# Changing a galectin minibinder, side chain by side chain

The target is a galectin from Coprinopsis marcescibilis, or possibly one domain of it: MVKFYLLKARDSTKLADEFKAEWIALLQAPKLDISKPHGFSSINFMSASQNILLHMSFRPGINVIVFNSKTKDGAWGPEERISFMGRFGMNPIIGVYDHGDRYQVLFDNETVIYYNKRIHETATMLQYNVDAGKTAVFGEALGVNTYSSFGEISPA

The starting design is a 75-residue minibinder: NILKKIIKIVEKFAKNPKYKDKAEDILEQVKENLEKVDEIDDKDEKPQAETVLIGQLINAAKNTFGGKVDIKLEQ

The site includes the target's N-terminal stretch from Met1 to Lys8, residues Gln28 to Lys31, and the run from Glu140 to Tyr147, much of it in strands. The binder's second helix lies along the N-terminal stretch, while its third crosses Pro30, Gly143 and Tyr147. All structures and outcomes here come from comparing computed models, and none is measured.

## Asn63Gln

The predicted effect of Asn63Gln on binding is unfavorable. In the binder's third helix, Asn63 hydrogen bonds to target Tyr147. Glutamine gives up that bond and reaches the backbone of target Ile153 and Ser154, while binder Ile26 and Ala60 lose target Val2. The longer side chain may seat the helix less well. Asparagine stays.

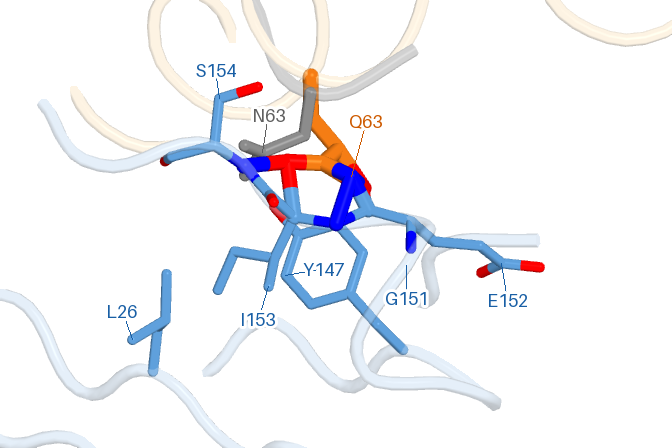
Asn63Gln near target Tyr147, Glu152, Ile153 and Ser154, with the old side chain gray, the new one orange and target residues blue. These views use one predicted model apiece and draw its polar contacts as dashes; the discussion ignores those that don't recur across predictions.

## Gln48Asn

On this prediction, Gln48Asn would make binding much weaker. Gln48, earlier in the third helix, rests against target Pro30 and Glu140 and hydrogen bonds to the Glu140 backbone. Asparagine, one methylene shorter, holds no lasting contact, and neighboring Ala49 and Val52 also lose contacts. Reach appears to matter here, and glutamine is kept.

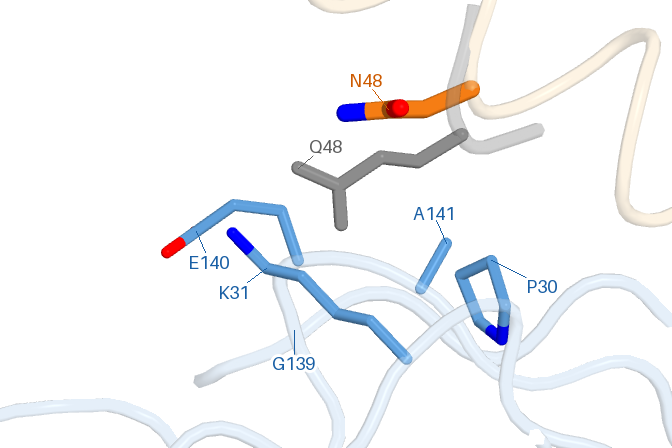
Gln48Asn beside target Pro30, Lys31 and Glu140.

## Gln56Ala

With Gln56Ala, the binder is predicted to bind better. Gln56, midway along the third helix, hydrogen bonds to target Tyr5, Val144 and Asn145. Alanine sheds the side-chain bonds but keeps contact with Phe4 and Gly143 and a backbone bond to Asn145. The binder shifts: Asp25 forms a salt bridge with target Lys3, Asn33 bonds to the Phe4 backbone, and Gln48 releases Glu140. Burying an amide may cost more here than its bonds repay. This mutant becomes the best design so far.

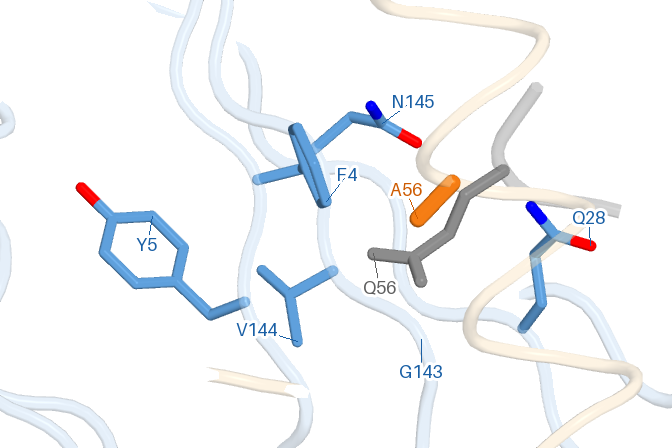
Gln56Ala among target Phe4, Tyr5, Gly143, Val144 and Asn145.

## Ala49Gln and Asn59Gly

Together, Ala49Gln and Asn59Gly greatly hurt predicted binding. Both sit in the third helix. Ala49 only grazes target Leu6 and Ala141, whereas glutamine presses against them and Lys8, and binder Asn33 and Lys36 lose Leu6. Glycine removes Asn59's hydrogen bond to target Asn145 and tends to destabilize helices. Crowding, the lost bond or flexibility could be responsible, and neither change is kept.

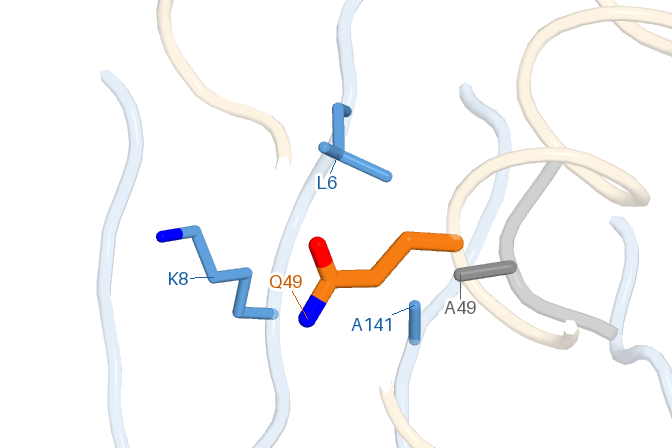
Ala49Gln beside target Leu6, Lys8 and Ala141.

## Ala60Gln

The Ala60Gln mutant is expected to bind more weakly than the best design so far. Ala60, in the third helix, touches target Phe4. Glutamine extends to Lys3 and bonds to the Val2 backbone, but binder Gln29 loses its own bond to Val2, and Asn33 its bond to Phe4. The larger residue seems to compete with the second helix, so alanine remains.

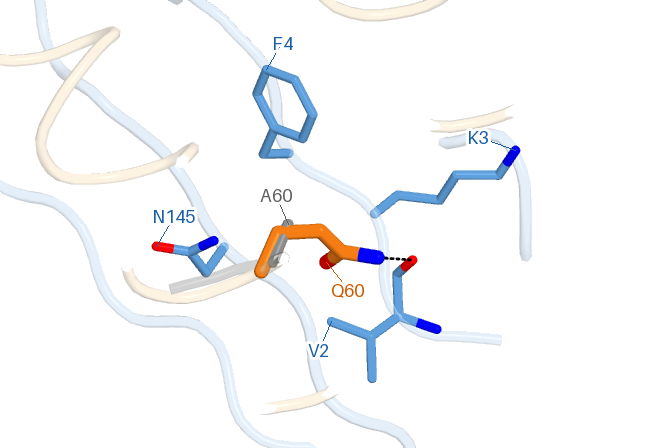
Ala60Gln near target Val2, Lys3 and Phe4.

## Ala56Ile and Asn63Ser

The computed verdict on Ala56Ile with Asn63Ser is favorable. Isoleucine keeps alanine's contacts and adds packing against target Tyr5, Gln28, Val144 and Asn145. Asn63 by now bonds to the backbone of target Glu152; serine preserves that bond and the contact with Tyr147, but loses Val2. Filling the space at 56 with a nonpolar group is a plausible explanation, though the two changes cannot be credited separately. Both enter the best design so far.

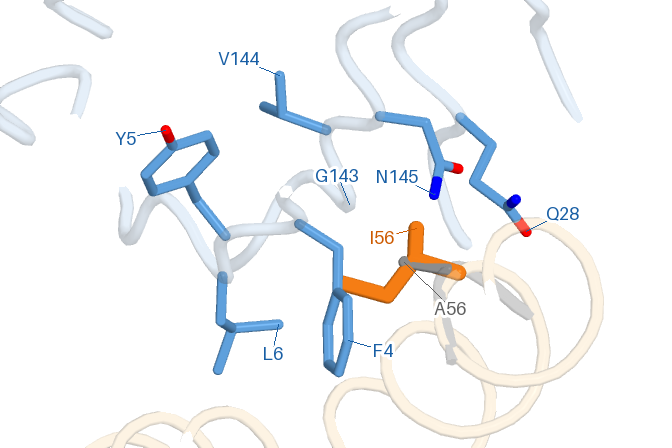
Ala56Ile among target Phe4, Tyr5, Gln28, Gly143, Val144 and Asn145.

## Ile6Leu

In the model, Ile6Leu makes little difference to binding. This binder position lies in the first helix, where neither isomer makes lasting contact with the target. Isoleucine is retained.

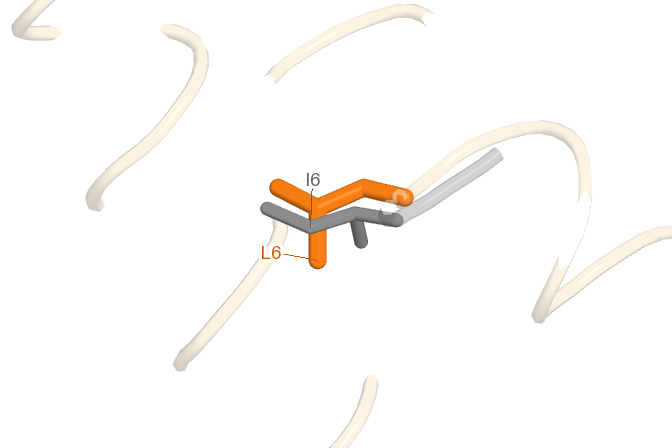
Ile6Leu, with no target residue close enough to be drawn.

## Ile56Glu

With Ile56Glu, the binder ends up with far poorer predicted binding. Isoleucine's packing between target Phe4 and the Gly143 to Asn145 strand gives way to a complex that cannot be modelled reliably. A carboxylate here would probably have to shed water without finding a compensating charge. Isoleucine stays.

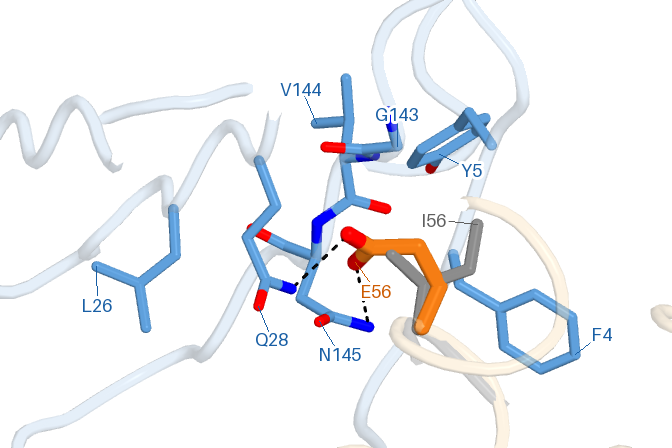
Ile56Glu near target Phe4, Gln28, Gly143 and Asn145.

## Asn33His and Gln48Leu

The combination of Asn33His and Gln48Leu severely hurts predicted binding. Asn33, in the second helix, hydrogen bonds to the backbone of target Phe4 and Leu6, while Gln48 lies against Pro30 and Lys31. The mutant has no dependable placement on the target. A histidine ring may not reproduce the amide's bonding geometry, and leucine lacks glutamine's reach and polar tip. Either could be at fault, and both are dropped.

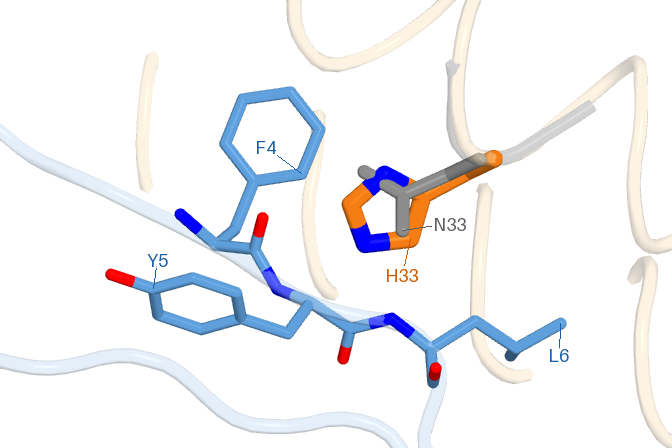
Asn33His, laid onto the earlier design's pose, beside target Phe4, Tyr5 and Leu6.

## Asp41Lys and Gly55Asn

The mutant carrying Asp41Lys and Gly55Asn is expected to bind about as strongly as the best design so far. Position 41 lies in a binder loop and engages the target with neither charge. In the third helix, glycine and asparagine at 55 both just brush target Gln28. Neither change is adopted.

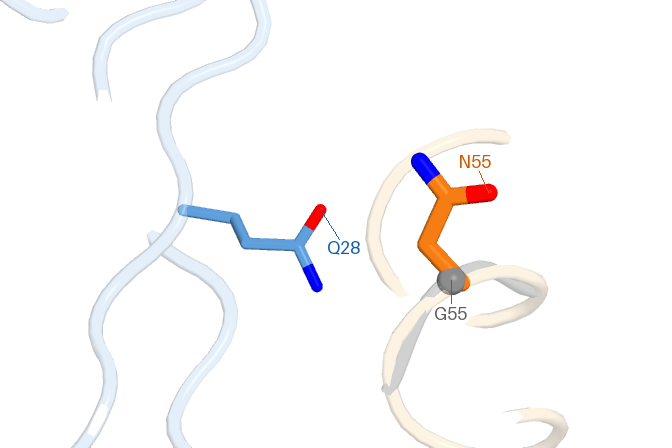
Gly55Asn, from the mutant with Asp41Lys, beside target Gln28.

## Gln48Trp and Ile56Val

For Gln48Trp with Ile56Val, the prediction is unfavorable. Tryptophan meets the same target residues as glutamine, Pro30 and Lys31. Valine, one carbon smaller than isoleucine, loses target Tyr5, while binder Val52 trades Leu6 and Leu142 for Ala29 and Gly143. Looser packing at 56 or bulk at 48 could explain the decline, and both are discarded.

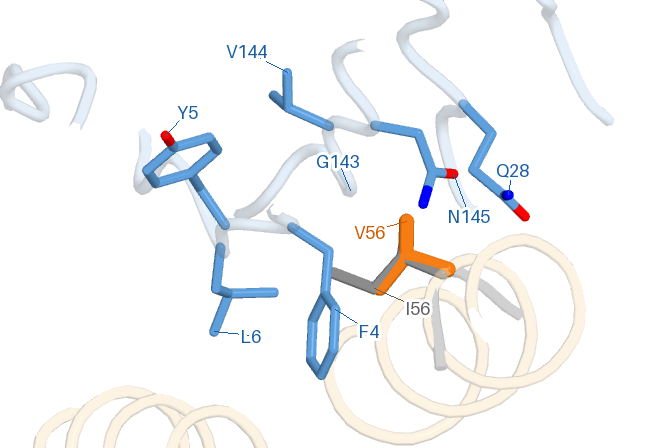
Ile56Val among target Phe4, Tyr5, Gly143 and Val144.

## Glu11Lys and Gly55Asn

On this prediction, Glu11Lys with Gly55Asn would leave binding much the same. Position 11, in the first helix, has no lasting target contact before or after the charge reversal, and Asn55 again only skims target Gln28. The best design so far is unchanged.

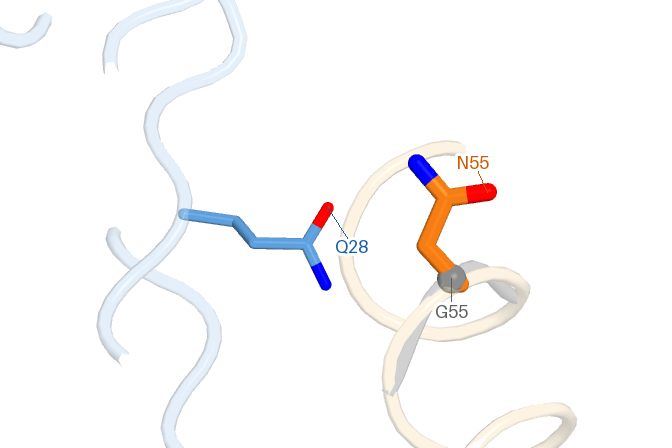
Gly55Asn, from the mutant with Glu11Lys, beside target Gln28.

## Gly55Asn

With Gly55Asn alone, the binder is modelled to bind about as well as before. Contact with target Gln28 remains marginal, while Ile56 loses Gln28 and Ser63 loses target Tyr147. Position 55 apparently has room for an amide but offers it no useful partner. Glycine stays.

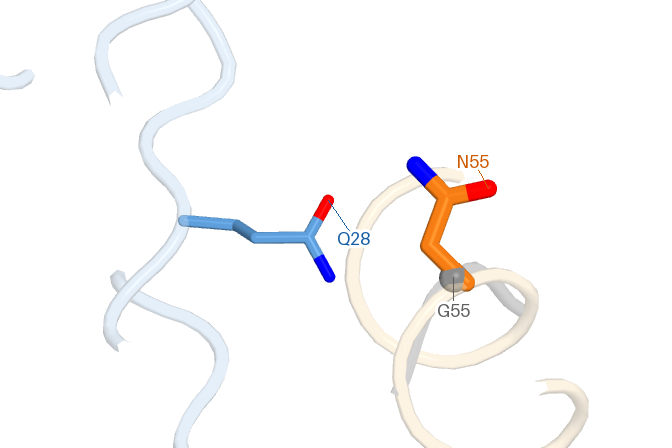
Gly55Asn beside target Gln28.

## Lys22Tyr

The Lys22Tyr change is neutral for predicted binding. In the second helix, both side chains lie against target Met1. A chain terminus is often mobile and may gain little from an aromatic neighbor. Lysine is kept.

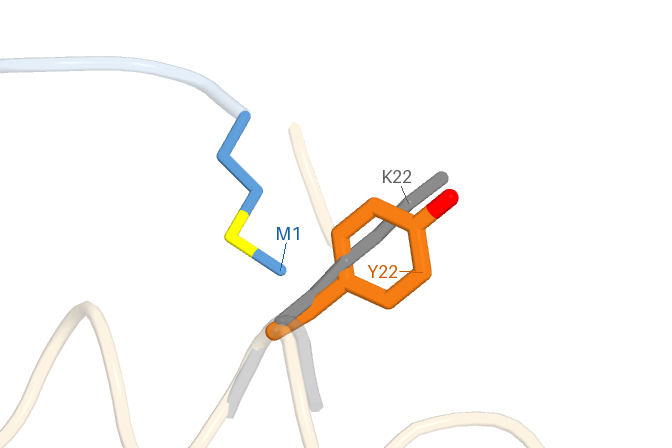
Lys22Tyr beside target Met1.

## Gln29Phe

The Gln29Phe mutant is predicted to bind far more weakly than the best design so far. From the second helix, Gln29 hydrogen bonds to the backbone of target Val2 and Phe4. With phenylalanine, the model finds no trustworthy arrangement of the complex. The ring cannot make those bonds and probably obstructs the strand as well. Glutamine remains.

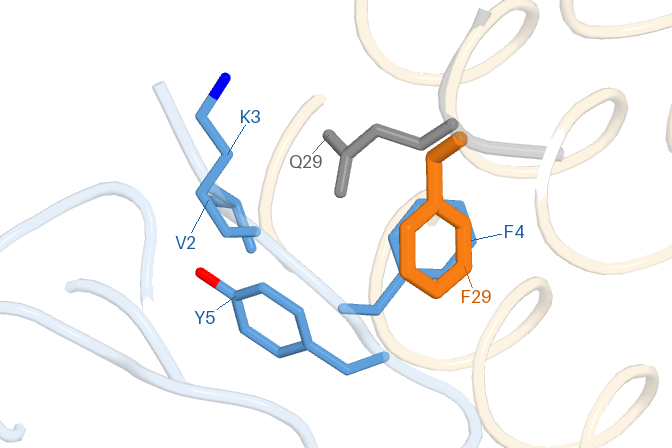
Gln29Phe, laid onto the earlier design's pose, beside target Val2, Lys3, Phe4 and Tyr5.

## Ser63Val

The computed effect of Ser63Val on binding is neutral. Valine gives up serine's bond to the target Glu152 backbone but touches Val2, Tyr147 and Glu152. Binder Lys68 also gains target Pro155, and Val69 forms a backbone bond with Ile153. These gains may simply offset the lost bond. Serine is retained.

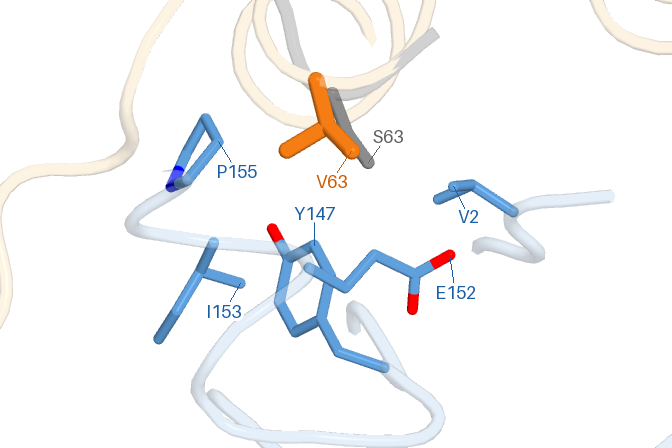
Ser63Val near target Val2, Tyr147, Glu152, Ile153 and Pro155.

## Gly66Ile

According to the model, Gly66Ile would make binding weaker. Neither residue holds the target from this loop after the third helix. Yet binder Asn33 loses contacts along target Phe4 to Leu6, even as Gln48 regains Glu140. Local contacts do not explain the result; the loop may need backbone angles that glycine adopts more easily. The change is dropped.

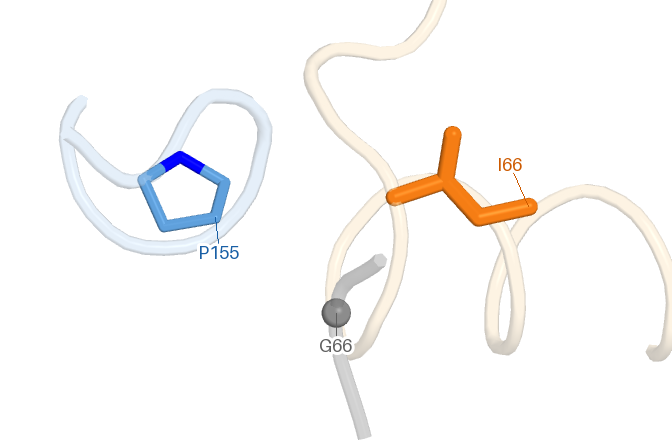
Gly66Ile near target Pro155.

## The resulting design

The best design overall is the mutant made with Ala56Ile and Asn63Ser: NILKKIIKIVEKFAKNPKYKDKAEDILEQVKENLEKVDEIDDKDEKPQAETVLIGILINAAKSTFGGKVDIKLEQ

It differs from the start by Gln56Ile and Asn63Ser. Its predicted binding is far better than the starting design's, and its interface is modelled with confidence.

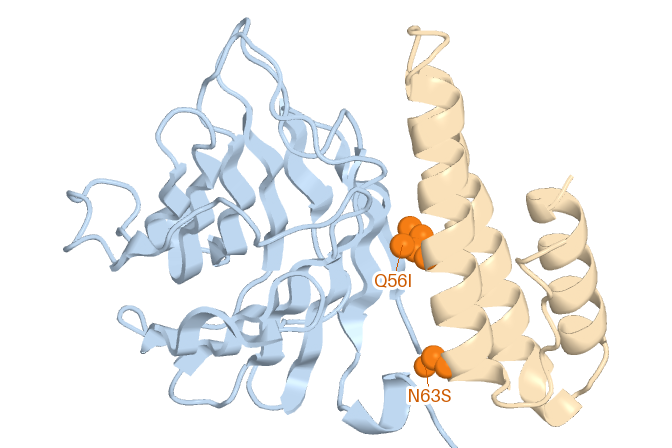
The whole final complex, with the target pale blue, the binder pale orange and the side chains that differ from the start as orange spheres.

## What this target wants from a binder

The predictions favor a nonpolar residue at binder position 56, between target Phe4 and the Gly143 to Asn145 strand. Alanine improves on glutamine, isoleucine features in the best design, and glutamate is strongly disfavored. Binder Ile26, Val30, Leu53 and Ala60 also surround Phe4, while Val52 covers target Leu6, Pro30 and Leu142.

Along the target's N-terminal strand, the models favor amides that bond to the backbone: Gln29 and, less directly tested, Asn33. Binder Asp25, Glu39 and Glu45 form salt bridges with target Lys3, Lys8 and Lys31, respectively, though none is tested by a change.

In the third helix, the predictions favor keeping Gln48 within reach of target Pro30, a small residue at 60 and a compact one such as serine or valine at 63. Ala49 and Asn59 are best left in place, although they are only tested together. Binder positions 6, 11, 22, 41 and 55 tolerate the changes tried without predicted gain. The models argue against charge at 56, an aromatic ring at 29, shortening at 48, glutamine at 60 or 63, and isoleucine in place of Gly66.